Designing a nanobody against Paenibacillus thioredoxin

Target, thioredoxin from Paenibacillus: MAIQAIEEEEWLQLSRIGHGWDAVLFTTPLCGTCKVAERMLEVADAAGVTATLYRINLNFAPMLREQWRIESVPCLALVHRGKLVRKEYAMRSVDHVFRLLRELP

Starting nanobody, numbered sequentially rather than by an antibody scheme: QVQLQESGGGLVQAGGSLRLSCAASGSSSTLLLADWDRQAPGKQRELVATIDDLGSTDYADSVKGRFTISRDNAKNTVYLQMNSLKPEDTAVYYCNAILEDGDGFLHEYWGQGTQVTVSS

Modelled complex:
Amino acid sequence: MAIQAIEEEEWLQLSRIGHGWDAVLFTTPLCGTCKVAERMLEVADAAGVTATLYRINLNFAPMLREQWRIESVPCLALVHRGKLVRKEYAMRSVDHVFRLLRELP
Amino acid sequence: QVQLQESGGGLVQAGGSLRLSCAASGSSSTLLLADWDRQAPGKQRELVATIDDLGSTDYADSVKGRFTISRDNAKNTVYLQMNSLKPEDTAVYYCNAILEDGDGFLHEYWGQGTQVTVSS
Repeated sequence: MAIQAIEEEEWLQLSRIGHGWDAVLFTTPLCGTCKVAERMLEVADAAGVTATLYRINLNFAPMLREQWRIESVPCLALVHRGKLVRKEYAMRSVDHVFRLLRELP
Repeated sequence: QVQLQESGGGLVQAGGSLRLSCAASGSSSTLLLADWDRQAPGKQRELVATIDDLGSTDYADSVKGRFTISRDNAKNTVYLQMNSLKPEDTAVYYCNAILEDGDGFLHEYWGQGTQVTVSS
């Protein structure tokens, strides 16, 4: 499934109990490195990952920004059962992103 | 080798209390996420409580106000305090945890389960 653009309010209302992993990419509109990160995630998704992939505009996500302590963009948040497990700011390469997502338990 | 060891289950009268413990051994890594699930005979396993490494918690509606999950990072142990127990709480309770190993990969572990029986 392609990366889903979603707003913070909708994210907060989704049930996560009993499901696997979500990966949430935080971006802003004026962020060139965010476009690169989104492309890497799309390529990794096409290569086969099981996590559900979302993108959230951090400018309109003040609750998640504070709760998850998101300090910069791009940020890839790995979420399990609705709880943040890991934040990744350094995407480095498609191979790194794919490995990060492929090896989720 | 990481293992999760549950303790604290048993038989208790309705209205009573129990405290479950889940100790992670074989790793110095902090628990990134820890859960308690339960399964009653003939029913699907359900999430009861969860706690992340920042201490943020969530609970199933059926246990809110009665159960409290907490953690002691120095002991790598997660607790479930169960108060005002009801016969409907009778189940096998399972600890689940996610840890990061030394090369940065995430691993999920389950305990063997501990029986909680609440009598009328």

Every structure and binding outcome here comes from a prediction, not a measurement.

1. Q: What do the binder changes Leu33Glu and Glu100Asp do to target engagement? A: They probably strengthen it, and this design becomes the current lead. In CDR1, Glu33 still lies against target His80, Lys83 and Val85, as leucine does, and adds a hydrogen bond to His80. In CDR3, the shorter Asp100 gives up a salt bridge to target Arg86. An acid beside histidine and lysine plausibly explains the gain, though the changes are not tested separately.

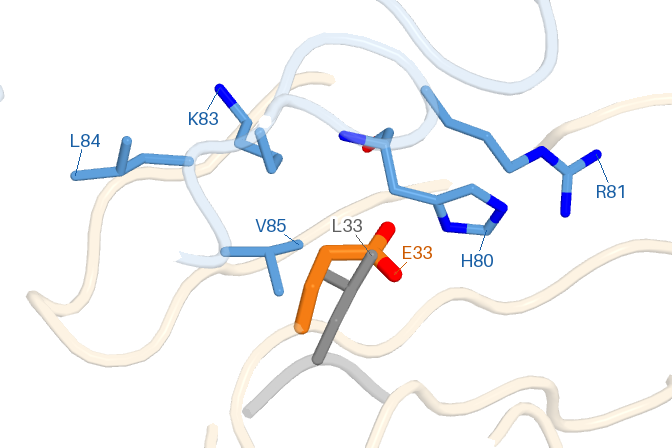
Leu33Glu beside target His80, Lys83 and Val85, with the old side chain gray, the new one orange and target residues blue. In every panel, a dashed line is a polar contact in that particular model; the text counts only contacts that most of the models share.

2. Q: How should the Leu54Val, Phe105Leu design rank against the current lead in binding? A: About level, by prediction, so the lead stays. Shortening CDR2 residue 54 removes its contact with target Trp68, while leucine at CDR3 position 105 rests on target Glu103 as phenylalanine does. Neither the Trp68 contact nor the binder's aromatic ring seems essential here.

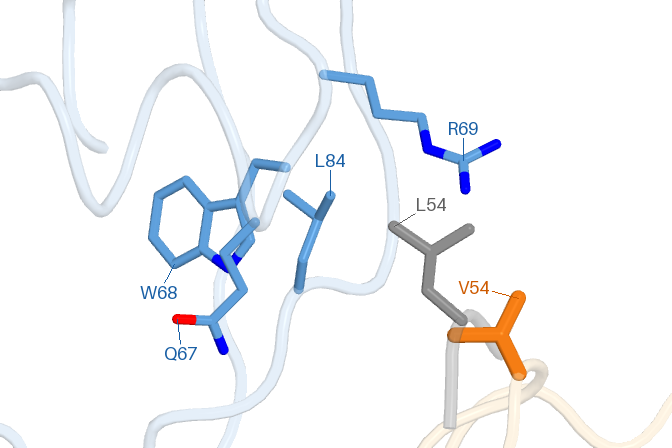
Leu54Val near target Gln67, Trp68, Arg69 and Leu84.

3. Q: Can Thr50Val, Ser56Val and Ile98Val be regarded as beneficial for engagement? A: No, they are predicted to be inconsequential and are not kept. Val50 preserves packing against target Lys83, and Val98 against target Trp21 and His80. Val56 lacks the hydroxyl with which serine bonds to target Gln67 and Lys83. Gains elsewhere, including a salt bridge from binder Asp61 to target Arg16, may offset that loss.

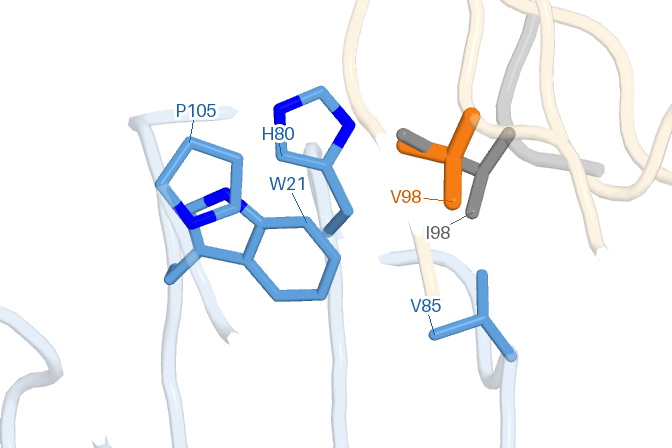
Ile98Val among target Trp21, His80, Val85 and Pro105.

4. Q: How does the Leu32Met, Glu33Leu design compare with the current lead in predicted affinity? A: It falls short and is dropped. Met32 leans on target Val85 as Leu32 does. Leu33 keeps the same neighbors as glutamate but cannot hydrogen-bond to target His80, and binder Asp52 parts from target Lys83. Losing the polar group at 33 is the likelier cause.

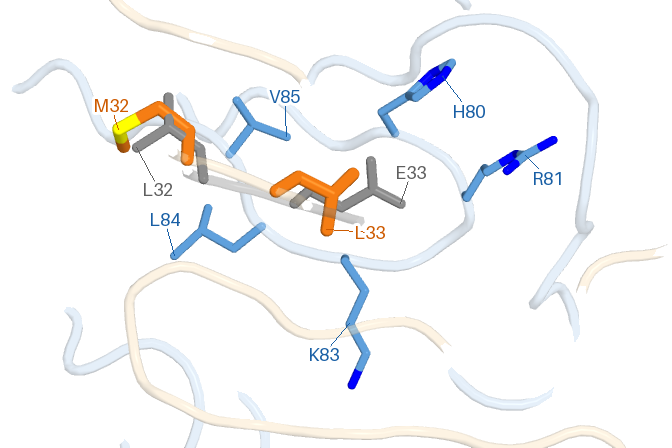
Glu33Leu and Leu32Met beside target His80, Lys83 and Val85.

5. Q: What consequence do Leu54Glu, Ile98Val and Phe105Trp have for engagement? A: Probably almost none, and the lead is unchanged. Glu54 trades packing against target Trp68 for a salt bridge to Arg69. Val98 still meets target Trp21 and His80, while the larger ring at 105 shifts from target Glu103 to Arg99 and Leu100. The new contacts appear to be worth about as much as the old.

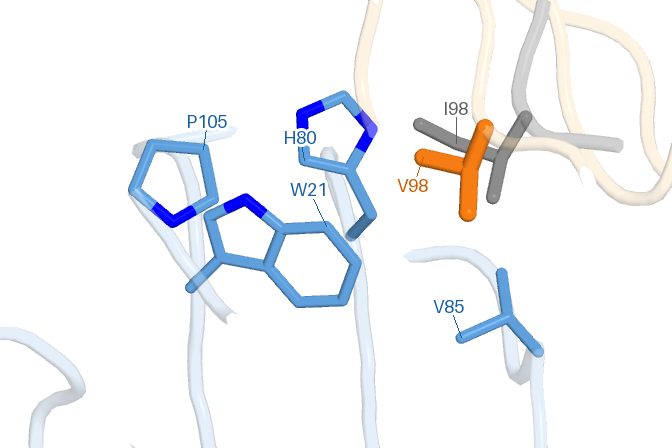
Ile98Val with target Trp21, His80, Val85 and Pro105.

6. Q: Where should a design with Asp53Val, Asp100Glu and Phe105Leu rank in binding? A: It is predicted above the current lead and replaces it. Asp53 only grazes target Leu84, whereas Val53 nestles against Leu84 and Val85 and makes a backbone-to-backbone hydrogen bond with Leu84. Binder Asp52 and Leu54 also settle onto Leu84. Glu100 just reaches target Arg86, and residue 105 loosens its contact with target Glu103. Valine is nonpolar and favors an extended backbone, so its fit to this target strand may drive the gain, although no design isolates it.

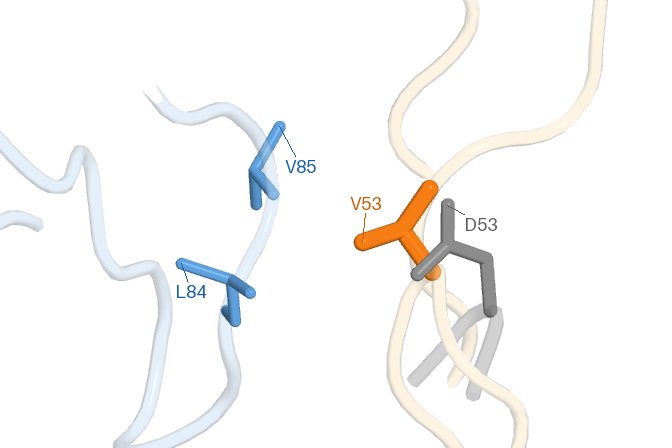
Asp53Val beside target Leu84 and Val85.

7. Q: Are Leu32Phe and Asp35Gln beneficial for engagement? A: No, they are predicted to be highly detrimental and are discarded. In the lead, Leu32 touches target Val85 and Asp35 forms a salt bridge with target Arg81. The variant cannot be placed reliably on the target, so its contacts are unknown. Crowding by the ring or loss of the negative charge could be responsible.

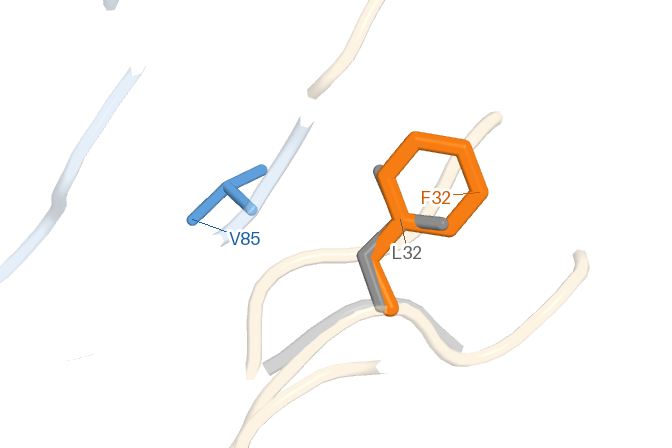
Leu32Phe, overlaid on the lead's pose, beside target Val85.

8. Q: How does the modelled affinity of the Glu33Leu, Asp103Ser design compare with the current lead's? A: It is lower, so the lead holds. Leu33 again forfeits the hydrogen bond to target His80, and the backbone bond from binder Val53 to target Leu84 disappears too. Binder residue 103 has no lasting contact in either form. Together with design 4, this suggests that glutamate suits position 33 better than leucine.

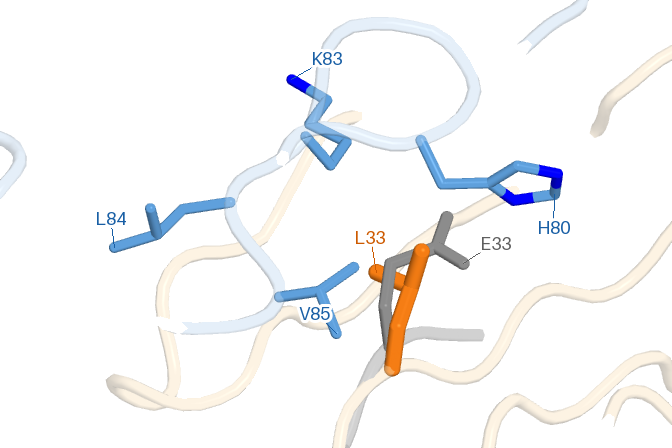
Glu33Leu beside target His80, Lys83, Leu84 and Val85.

9. Q: What happens to engagement with Thr57Ser, Leu105Ile and Leu106Ala? A: It probably weakens, and none is carried forward. Residue 57 only brushes target Lys83 either way, and Ile105 sits more firmly on target Glu103. Leu106 packs against target Trp21 and Pro105, but alanine loses both and merely skims Glu103. The likeliest cost is leaving that hydrophobic patch less covered.

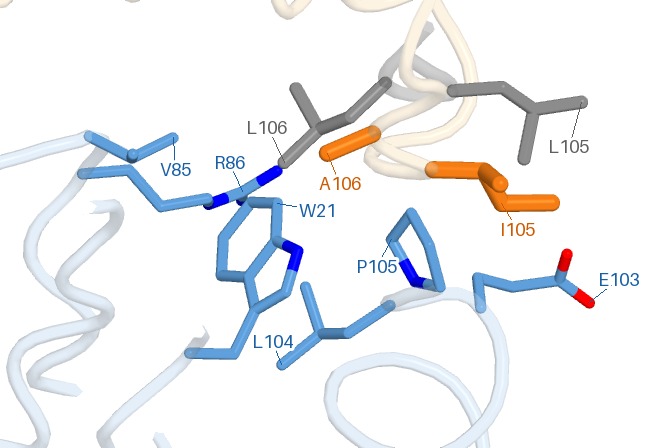
Leu106Ala and Leu105Ile near target Trp21, Glu103 and Pro105.

10. Q: How should the Ser56Asn, Asp58Glu, Asp103Ser design be ranked against the current lead? A: Above it in predicted binding, and all the changes are kept. Ser56 scarcely reaches target Gln67, while the longer Asn56 rests against it and hydrogen-bonds to its backbone. Glu58 retains aspartate's salt bridge to target Lys83 but not the one to Arg16. Binder residue 103 remains off the interface. The amide's reach at 56 is a reasonable, though unisolated, explanation.

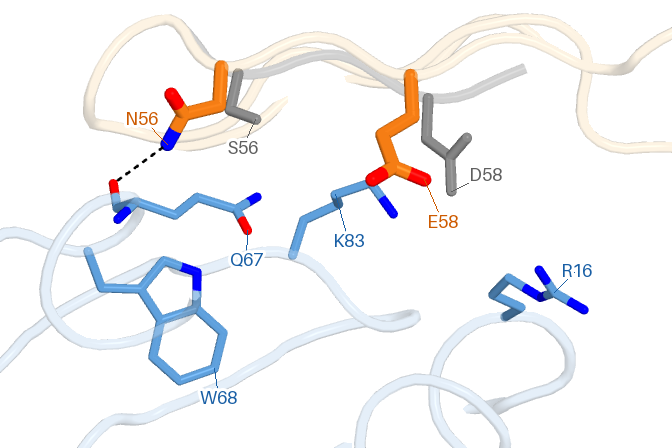
Asp58Glu and Ser56Asn near target Arg16, Gln67 and Lys83.

11. Q: Do Val53Phe and Glu58Asp benefit engagement? A: No, they are computed to be detrimental, and the lead stands. Phe53 still touches target Leu84 and Val85, but its backbone bond to Leu84 is gone, as is the packing of binder Asp52 and Leu54 there. The shorter Asp58 loses the salt bridge to target Lys83. The bulky ring may hold CDR2 away from the strand, and the lost charge pair may add to the cost.

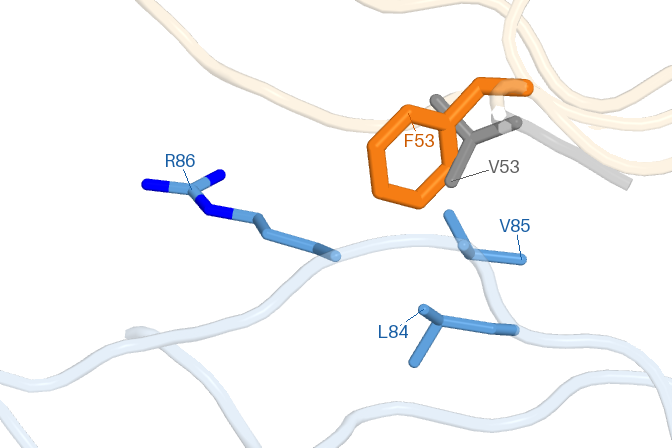
Val53Phe beside target Leu84, Val85 and Arg86.

12. Q: How does the Leu32Asn, Glu33Leu design compare with the current lead in expected affinity? A: It matches the lead closely and does not replace it. Asn32 keeps leucine's contact with target Val85 and adds a hydrogen bond to its backbone. Leu33 loses the bond to target His80, while binder Asp37 loses its salt bridge to target Arg81 and Val53 its backbone bond to target Leu84. Since Glu33Leu accompanies a decline in designs 4 and 8, Asn32 may be compensating.

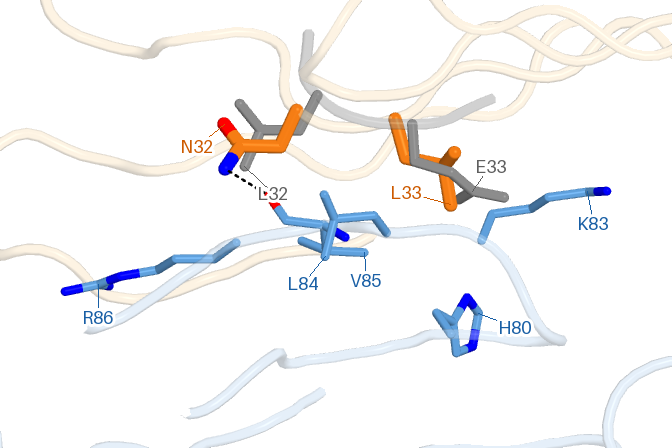
Glu33Leu and Leu32Asn beside target His80, Lys83 and Val85.

13. Q: What effect do Asp52Ser, Leu54Pro and Glu108Lys have on engagement? A: They probably weaken it greatly, and the design is set aside. In the lead, Asp52 contacts target Lys83 and Leu84, Leu54 contacts target Trp68, Arg69 and Leu84, and Glu108 hydrogen-bonds to target His80. No trustworthy arrangement emerges for the variant, so contacts cannot settle the cause. Proline may distort CDR2, and lysine brings positive charge toward an already basic surface.

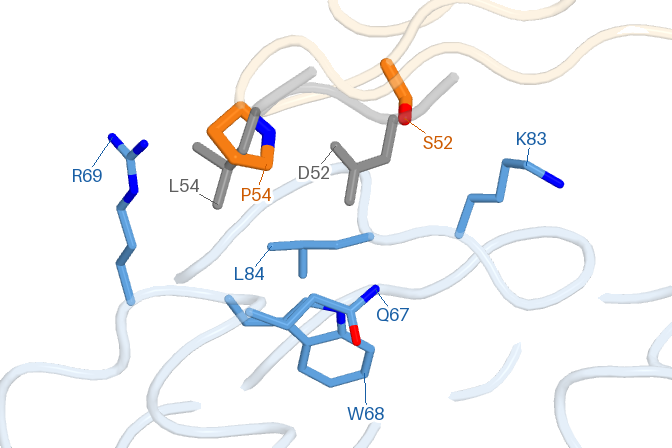
Leu54Pro and Asp52Ser near target Trp68, Arg69, Lys83 and Leu84.

14. Q: Where does the Leu31Ile, Leu32Asn design rank against the current lead? A: Higher in predicted binding, so it takes over. Residue 31 makes no stable contact before or after. Asn32 again adds a hydrogen bond to the backbone of target Val85, this time with Glu33 in place. Target Lys83 now forms salt bridges with binder Glu33 and Asp35 instead of Glu58. Read alongside design 12, this points to Asn32 as the likely contributor.

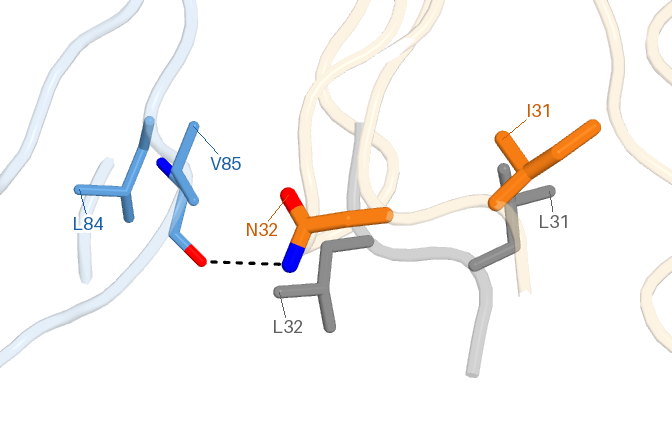
Leu32Asn and Leu31Ile beside target Leu84 and Val85.

15. Q: Can Asn32Lys and Leu106Ala be considered beneficial for engagement? A: No, they are predicted to be strongly detrimental, and neither is kept. Lys32 still touches target Val85 but loses the bond to its backbone. Ala106 meets target Trp21 in place of leucine's Val85, Arg86 and Pro105, and the backbone of binder Gly104 no longer bonds to Arg86. Both changes may hurt, and the trimming of Leu106 echoes design 9.

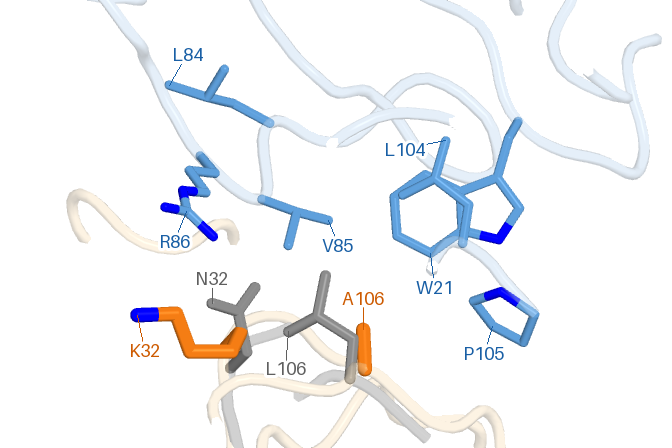
Leu106Ala and Asn32Lys near target Trp21, Val85, Arg86 and Pro105.

16. Q: How does the Asp35Ser, Val53Ser, Asn56Leu design compare with the current lead in predicted affinity? A: It falls far short, leaving the lead in place. Ser35 offers only a hydrogen bond to target Arg81, where aspartate forms salt bridges with Arg81 and Lys83. Ser53 keeps the backbone pairing and adds hydrogen bonds to the target strand, but stops packing against Leu84. Leu56 touches target Gln67 without bonding to its backbone. The added bonds apparently cannot make up for these losses, and as in design 7, a large drop accompanies the removal of Asp35.

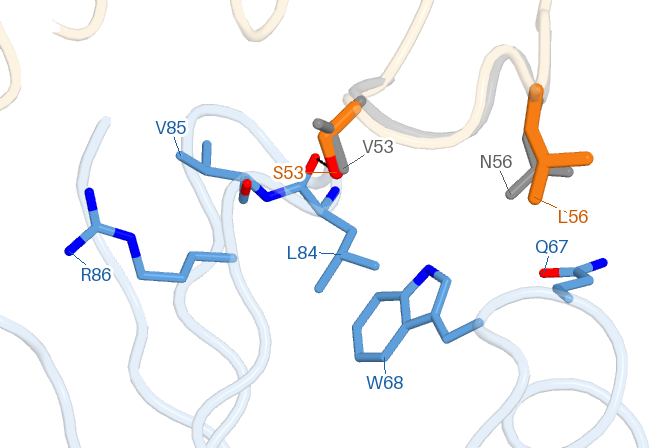
Val53Ser and Asn56Leu near target Gln67, Leu84 and Val85.

The best overall is design 14, predicted with a confident interface to bind far better than the start. It carries Leu31Ile, Leu32Asn, Leu33Glu, Asp53Val, Ser56Asn, Asp58Glu, Asp103Ser and Phe105Leu.

Final sequence: QVQLQESGGGLVQAGGSLRLSCAASGSSSTINEADWDRQAPGKQRELVATIDVLGNTEYADSVKGRFTISRDNAKNTVYLQMNSLKPEDTAVYYCNAILEDGSGLLHEYWGQGTQVTVSS

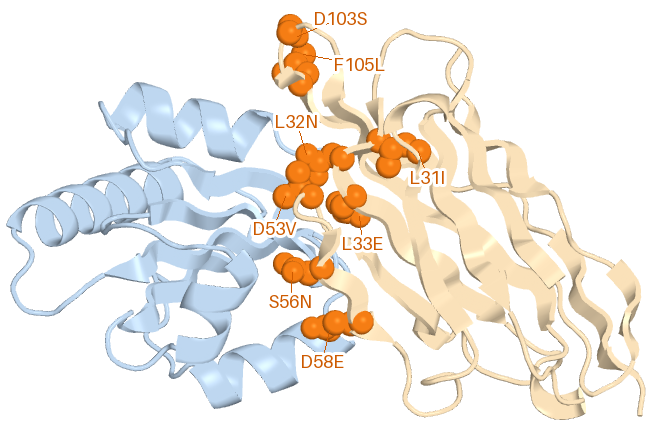
The final complex, with the target pale blue, the binder pale orange and side chains that differ from the start as orange spheres.

The predictions favor a binder that follows the target from His80 to Arg86 and meets its basic side chains with acids: Glu33 for His80 and Lys83, Asp35 for Arg81 and Lys83, Asp37 for Arg81 and Glu108 for His80. They also favor bonds to the target's backbone, with Asn32 reaching Val85, Asn56 reaching Gln67 and a compact, nonpolar Val53 pairing with Leu84. Binder position 106 appears to need a leucine-sized hydrophobic side chain near target Pro105, whereas positions 50, 98 and 105 tolerate the alternatives tried, and 54 accepts valine or glutamate.

The predictions disfavor designs that remove the acid at binder position 33 or 35, put phenylalanine at 32 or 53, bring lysine to 32 or 108, place proline at 54 or shrink 106 to alanine. Because these changes all come in combinations, each individual preference remains an inference.